The binder, an antibody Fv, covers a long loop on the addiction module killer protein from Bacteroidales, together with a neighboring hydrophobic patch and several acidic side chains. All structures described here are models, and every gain or loss of binding is a computed prediction that no experiment has checked.

Target sequence: MTIEYEKDYLKELYESGKCENKKYRFDAAVIKKYQKRIDTLMAATRIEDLFVLNSLNFEALQGLKDHFSIRIDYHYRLEFKIRTDAAEVILTVCIVTDITNHYQ

Starting design: VH: QVQLVQSGAEVKKPGASVKVSCKASGYTDDWANSHWVRQAPGQGLEWMGRIFAVNGNTKYAPRLQDRVTMTRDTSTSTVYMELSSLRSEDTAVYYCAREYARSYDYYWGQGTTVTVSS VL: DVVMTQSPLSLPVTLGQPASISCKSSQSLLYSNGNTLLHWFQQRPGQSPRRLIYKASDRDSGVPDRFSGSGSGTDFTLKISRVEAEDVGVYYCMQILQTPNTFGQGTRLEIK

Here is the predicted structure of the unmutated complex.
Amino acid sequence: MTIEYEKDYLKELYESGKCENKKYRFDAAVIKKYQKRIDTLMAATRIEDLFVLNSLNFEALQGLKDHFSIRIDYHYRLEFKIRTDAAEVILTVCIVTDITNHYQ
Amino acid sequence: QVQLVQSGAEVKKPGASVKVSCKASGYTDDWANSHWVRQAPGQGLEWMGRIFAVNGNTKYAPRLQDRVTMTRDTSTSTVYMELSSLRSEDTAVYYCAREYARSYDYYWGQGTTVTVSS
Amino acid sequence: DVVMTQSPLSLPVTLGQPASISCKSSQSLLYSNGNTLLHWFQQRPGQSPRRLIYKASDRDSGVPDRFSGSGSGTDFTLKISRVEAEDVGVYYCMQILQTPNTFGQGTRLEIK
């Protein structure tokens, strides 16, 4: 699938494995798992192929059209949105969320 | 157009379990959160939990998490809610509601009356 | 849990006049992506609930434009510009930011 990034730090974390902005500093283990999740999303032909991957804990976000999340680790989830353009699925990575504050 | 059809009314004794079904018809994808909401007589609405129909992932209200189980059958577009160790205060109308992730439509079932009497 | 407090709990209104229902949350409903995660529901007598408003201000399909939602943060309002006989029922706000999702107590709208 084609991946876009809604915020610069998301692309920076994937491409370089770090971010200069202190607000978006994560442990190296979290960044490595984030990069693996982006690789998984890129390699998928269809979003439906992600449903069978239990480790992702795929969810549809309540109250938000075409918004979904997958687990990075115990503390973090990756949120993204999808659109279809000429039968191509485009996935926009939106935010890395600390689930101890938002989902518990 | 989607219709959510729930199973019929139930009368149970304290300590029993009840399992309510909710079948989606008229439209087809399982990209939906199915919620269960109950309403005791003369009272407001209480959210019980939800299940993501595609993969069966659940979240439950903490007050009910030890007694509630939600499951689904994707081949029939049906979700189930089971509530165990019933008490008189569980007497309520139980609604399913379905929130579609792609269309953003939101539908409600007709409700299922569960009466728990000693 | 996020506590949702509605006022008034009972709202008698003259037909054709405006109505306003307040809903307050115990914490901000603003999500990290900029969306406000609040729904409004209508429950007519003897019927299942129906969603009217999502994201605090967006009307659902088929909802008349006399219904409007507003507010942000912790303070929200549902307005009916001209009350009709079919608007009788109980109105609930619900937050969907956190588990458990929680409803307000309901506001019973009646024609006087």

HC and LC mark residues of the binder's heavy and light chains, numbered sequentially along each chain. In the starting model, the HC complementarity-determining regions (CDRs) follow the target loop from Phe58 to Asp66, while the LC meets target Gln62, Leu64 and Glu79. Each variant is made from and compared with the reference, meaning the best design so far, which is initially the starting design.

LC p.Asn35Trp, in CDR-L1, is predicted to diminish binding. The asparagine rests against target Leu64, but the variant cannot be placed reliably on the target, so its contacts are unknown. An indole may simply be too large for the space beside the leucine. The reference is unchanged.

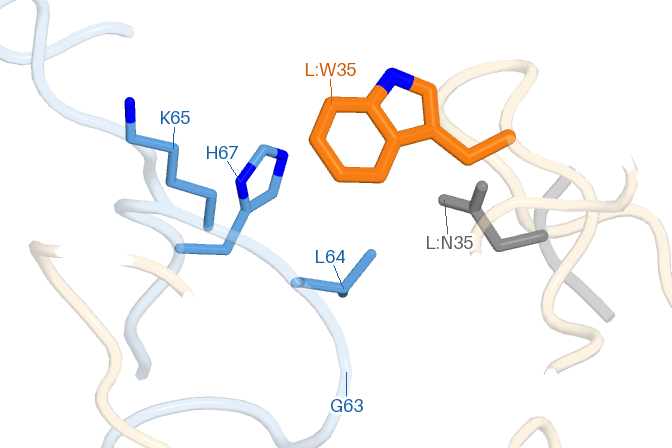
LC p.Asn35Trp is shown near target Gly63, Leu64 and Lys65, with the old side chain in gray, the new one in orange and target residues in blue. Only one of the repeated predictions is pictured each time, with dashes for its possible hydrogen bonds; some don't hold up in repeat predictions, and the text doesn't count them.

With HC p.Asn57Asp, in CDR-H2, computed binding goes down. The original amide hydrogen-bonds to the backbone of target Phe58, whereas the variant yields no dependable complex. Aspartate is similar in size, but its side chain cannot donate a hydrogen bond and may be repelled by target Glu59. Asparagine stays.

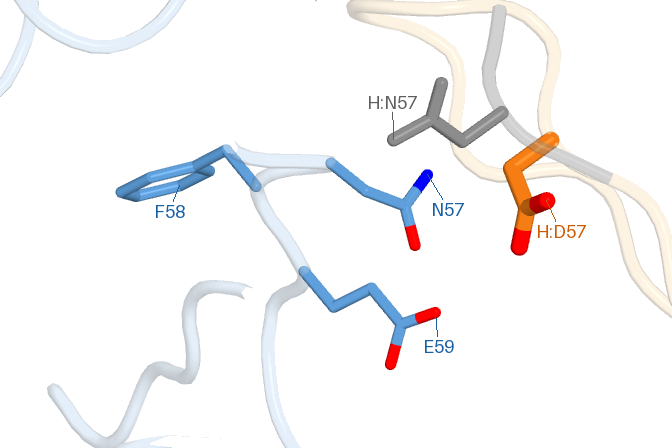
HC p.Asn57Asp is shown with target Asn57, Phe58 and Glu59.

HC p.Arg102Pro, in CDR-H3, is expected to hurt. Arginine forms a salt bridge with target Asp66 and lies against target Ile82; where proline would sit is uncertain. It removes the charge and constrains the backbone, and either effect could be responsible. The substitution is dropped.

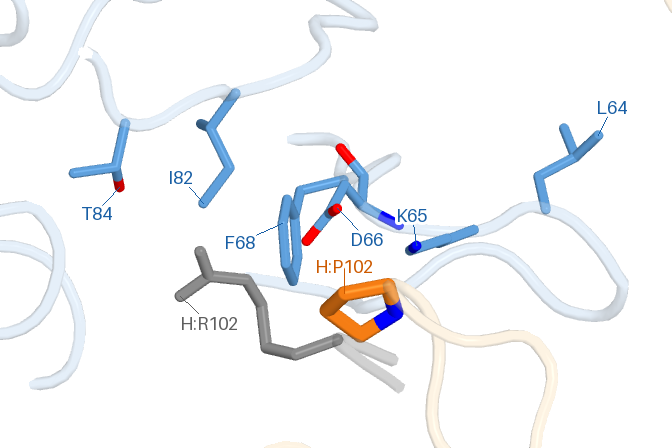
HC p.Arg102Pro is overlaid on the reference pose near target Asp66, Phe68 and Ile82.

The CDR-H2 variant HC p.Asn55Phe is expected to be a weaker binder. HC Asn55 makes its own hydrogen bond to the backbone of target Phe58, which a phenyl ring cannot reproduce. That loss is a plausible cause, although the variant's binding mode is unresolved. The reference stands.

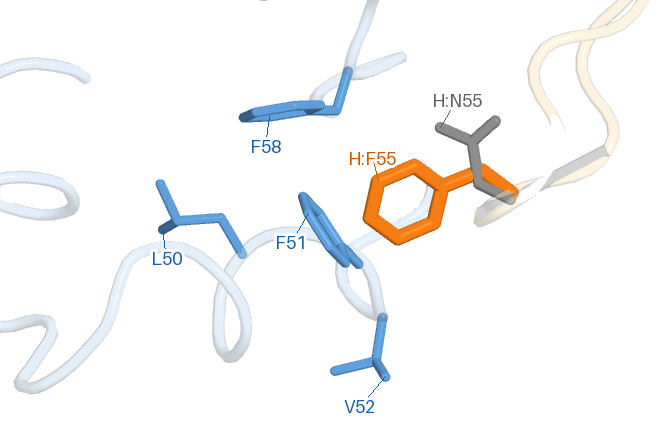
HC p.Asn55Phe is superimposed on the reference pose beside target Phe51 and Phe58.

Predicted affinity is lower for HC p.Arg102Trp, in CDR-H3. No trustworthy arrangement replaces the arginine's contacts with target Asp66 and Ile82. Tryptophan offers ample hydrophobic surface but, like proline, no positive charge, which suggests that the salt bridge matters. Arginine is retained.

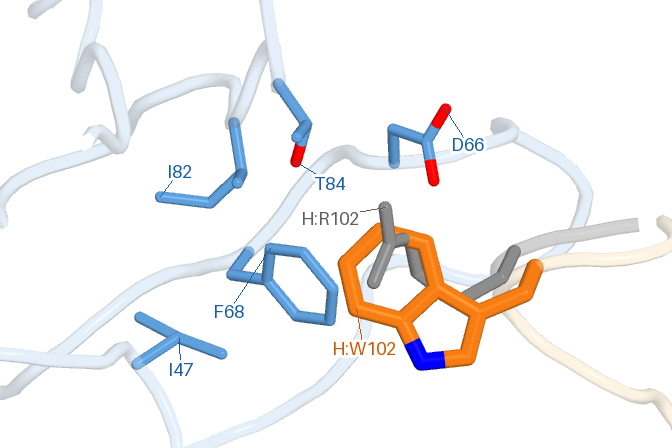
HC p.Arg102Trp appears with target Asp66, Phe68 and Ile82.

HC p.Asn33Ser, in CDR-H1, leaves computed binding about the same. Asparagine hydrogen-bonds to the backbone of target Ala60, while the shorter serine makes no persistent contact. The salt bridge from HC Arg50 to target Glu59 also disappears, and HC Asn57 moves its hydrogen bond from the target Phe58 backbone to target Asn57. This polar network seems able to rearrange at little cost, but the variant is not adopted.

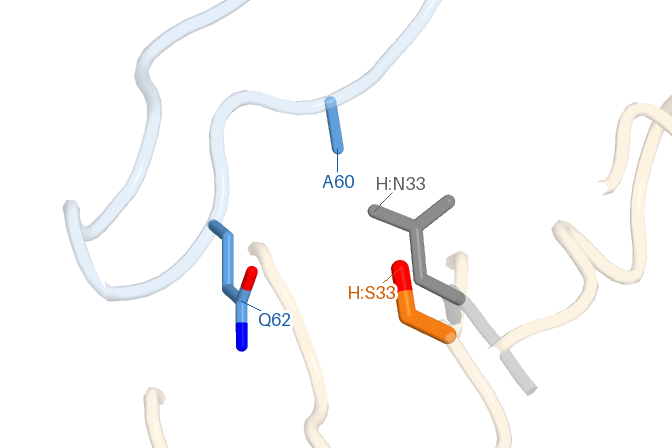
HC p.Asn33Ser is drawn beside target Ala60 and Gln62.

In CDR-H3, HC p.Glu99Ser is predicted to diminish binding. Glutamate lies along target Gln62 and hydrogen-bonds to the backbone of target Gly63. Serine is probably too short to do the same, though the model is too uncertain to show its contacts. Glutamate remains.

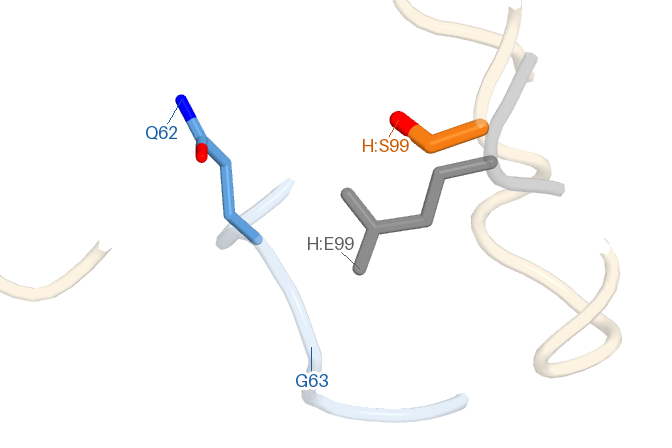
HC p.Glu99Ser is shown with target Gln62 and Gly63.

For HC p.Val54Trp, in CDR-H2, predicted affinity is lower. Valine makes a compact hydrophobic contact with target Phe51, and the variant has no well-defined position on the target. Tryptophan is chemically suited to an aromatic neighbor, so its bulk is the likelier problem. It is set aside.

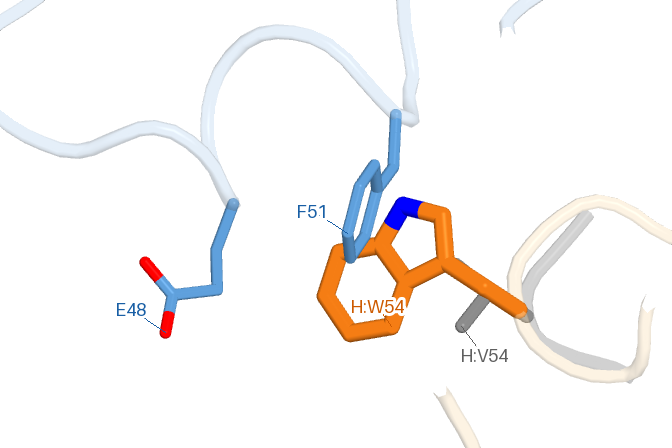
HC p.Val54Trp is laid onto the reference pose near target Glu48 and Phe51.

HC p.Ala101Glu, in CDR-H3, is expected to hurt. Alanine sits against target Phe68 and shares a backbone-to-backbone hydrogen bond with target Asp66. The new contacts cannot be assigned, but such a close approach probably leaves little room for a long acidic side chain between an aromatic ring and another acid. Alanine is kept.

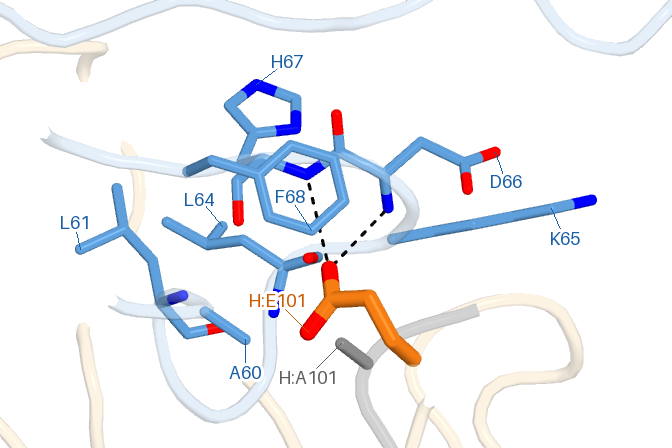
HC p.Ala101Glu appears with target Asp66, His67 and Phe68.

With HC p.Arg102Ile, in CDR-H3, computed binding goes down. Isoleucine could in principle preserve the contact with target Ile82, but not the salt bridge to target Asp66, and no reliable complex emerges. Proline, tryptophan and isoleucine differ widely in shape, so the missing charge is the simplest shared explanation. The reference keeps arginine.

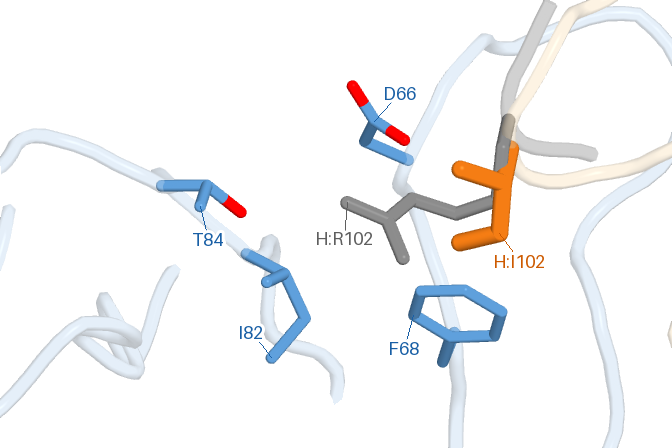
HC p.Arg102Ile is drawn with target Asp66, Phe68, Ile82 and Thr84.

LC p.Gln98Thr, in CDR-L3, is predicted to make essentially no difference to binding. Neither glutamine nor threonine engages the target consistently, so this exchange of polar side chains appears to offer little to gain or lose. It is not carried forward.

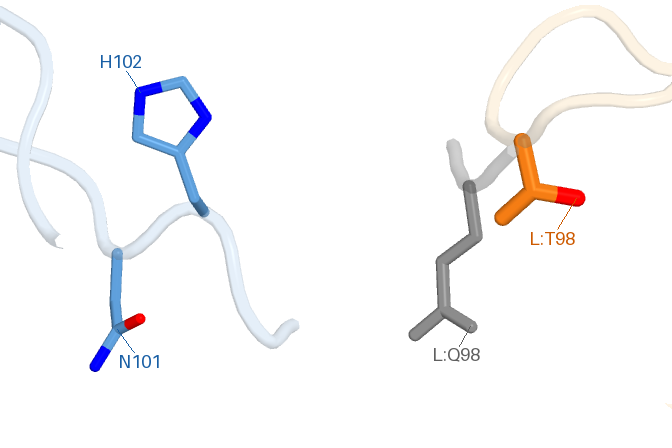
LC p.Gln98Thr is shown with target Asn101 and His102.

The CDR-L1 variant LC p.Tyr31Glu is expected to be a weaker binder. Tyrosine leans on target Leu64 and Glu79 and hydrogen-bonds to the latter. Although the variant's placement is unclear, glutamate removes the aromatic surface and would probably set one carboxylate against another. Tyrosine stays.

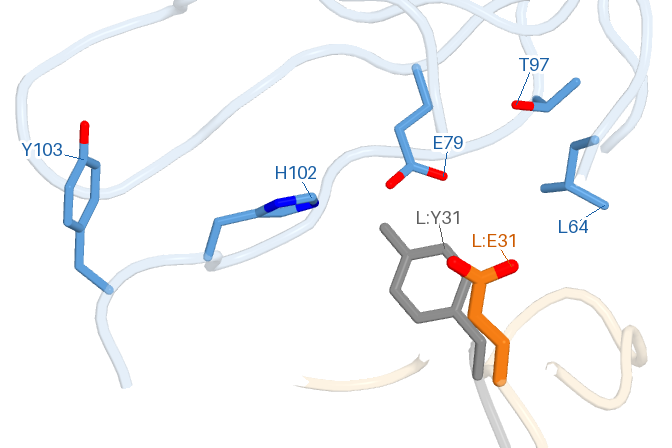
LC p.Tyr31Glu appears near target Leu64 and Glu79.

HC p.Tyr104Asp, in CDR-H3, is predicted to boost binding greatly. Tyrosine covers target Gly63, Leu64 and Lys65 and hydrogen-bonds to the backbone of that glycine, whereas aspartate contacts only target Lys65. The reduced contact does not itself explain the gain. A negative charge near the lysine may be favorable, although no salt bridge is seen, or the smaller residue may relieve crowding. This variant becomes the reference.

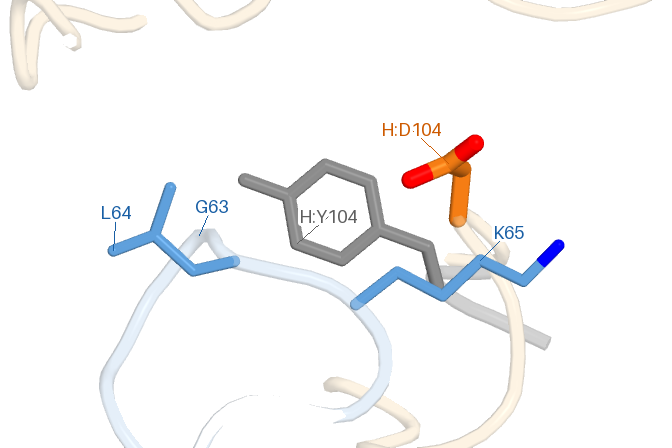
HC p.Tyr104Asp is shown beside target Gly63, Leu64 and Lys65.

When HC p.Trp31Leu is added in CDR-H1, predicted affinity is higher. In the reference, tryptophan spreads over target Ile47, Glu48, Phe51 and Phe68; leucine instead settles against target Phe51 and Phe58. Elsewhere, HC Asn57 trades its hydrogen bond to the target Phe58 backbone for one to target Glu59, and HC Arg102 loses contact with target Ile82. A smaller aliphatic group may fit the phenylalanines better, though the accompanying shifts could also contribute. The double substitution becomes the reference.

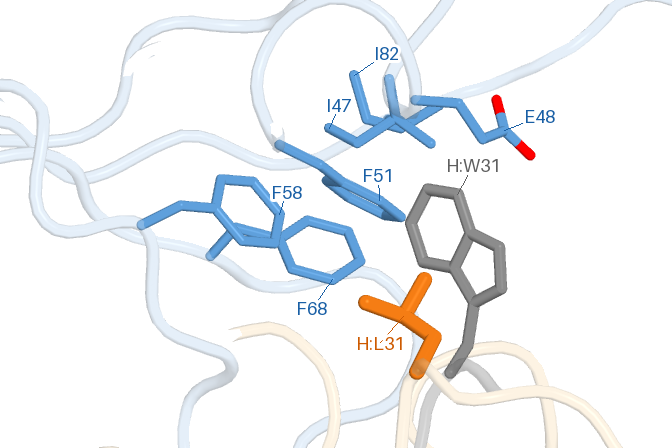
HC p.Trp31Leu is drawn with target Ile47, Phe51, Phe58 and Phe68.

With LC p.Ser32Lys, in CDR-L1, computed binding is roughly unchanged. Serine only grazes target Asp98, while lysine lies against it and forms salt bridges with both target Asp98 and Glu79. LC Tyr31, however, no longer rests on target Glu79. That loss, or the cost of desolvating and ordering a flexible lysine, may cancel the benefit of the ion pairs. Serine is retained.

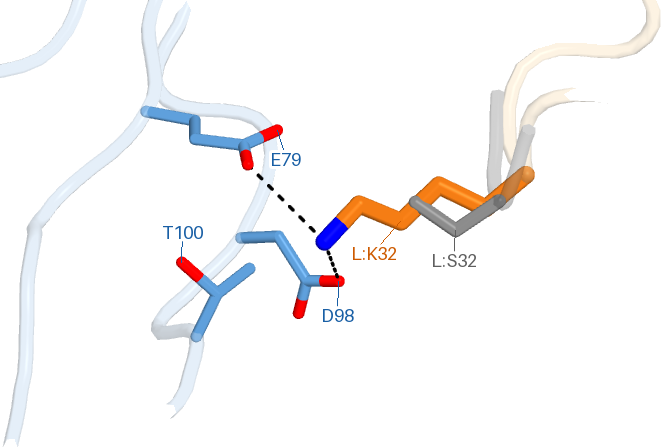
LC p.Ser32Lys appears with target Glu79, Asp98 and Thr100.

LC p.Ile96Glu, in CDR-L3, is predicted to diminish binding sharply. Both side chains contact target Gln62. LC Tyr31 loses its packing against target Glu79, but it also does so in the neutral LC p.Ser32Lys variant, so the contacts alone do not account for the drop. One possible cause is partial burial of an unpaired charge near HC Glu99, which touches the same glutamine. The substitution is rejected.

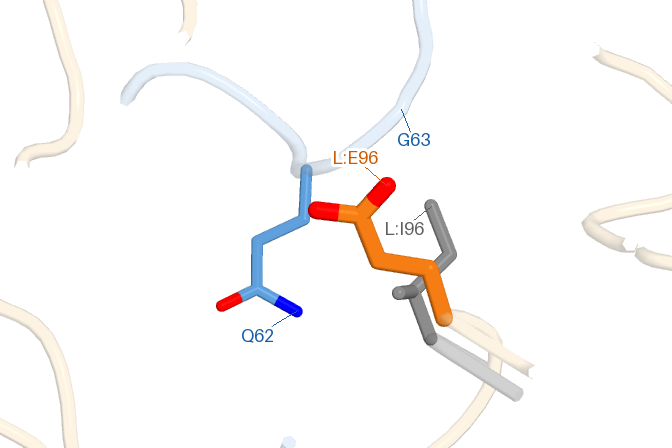
LC p.Ile96Glu is shown beside target Gln62 and Gly63.

The best design overall is HC p.Trp31Leu + p.Tyr104Asp, with the LC unchanged. It is expected to be a much stronger binder than the starting design, and its interface is modelled with moderate confidence.

Final design: VH: QVQLVQSGAEVKKPGASVKVSCKASGYTDDLANSHWVRQAPGQGLEWMGRIFAVNGNTKYAPRLQDRVTMTRDTSTSTVYMELSSLRSEDTAVYYCAREYARSDDYYWGQGTTVTVSS VL: DVVMTQSPLSLPVTLGQPASISCKSSQSLLYSNGNTLLHWFQQRPGQSPRRLIYKASDRDSGVPDRFSGSGSGTDFTLKISRVEAEDVGVYYCMQILQTPNTFGQGTRLEIK

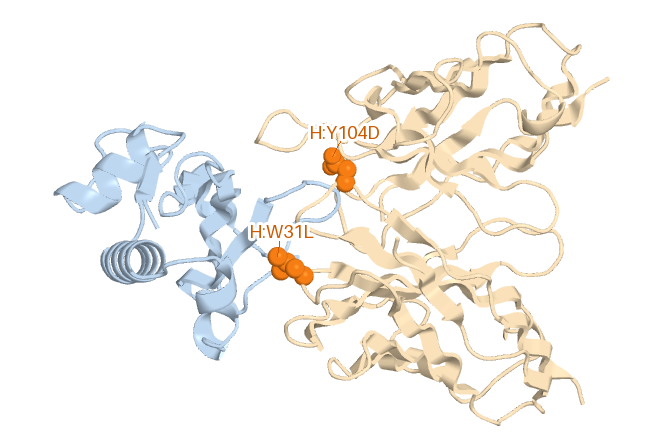
The final complex is shown with the target in pale blue, the binder in pale orange and the side chains introduced by HC p.Trp31Leu + p.Tyr104Asp as orange spheres.

Against this target, the predictions favor aspartate over tyrosine at HC position 104, beside target Lys65, and modestly sized aliphatic residues at the hydrophobic patch: HC Leu31 against target Phe51 and Phe58, and HC Val54 against target Phe51. Along the target loop, they favor neutral amides at HC Asn55 and Asn57, the reach of HC Glu99 to the target Gly63 backbone, a small HC Ala101 by target Phe68, and a positive HC Arg102 opposite target Asp66. On the LC side, they prefer aromatic Tyr31 and compact Asn35 around target Leu64, and uncharged LC Ile96 by target Gln62. HC His35, HC Phe52, LC Leu37 and LC Asn101 also line the interface, but no variant tests them.

The predictions argue against bulky aromatics at HC positions 31, 54 and 55 and LC position 35, and against removing the charge at HC position 102. They also disfavor new acidic residues at HC positions 57 and 101, LC position 31 and especially LC position 96. Additional salt bridges from LC position 32 bring no clear computed gain, which suggests that side chains of suitable size and charge matter more here than extra contacts.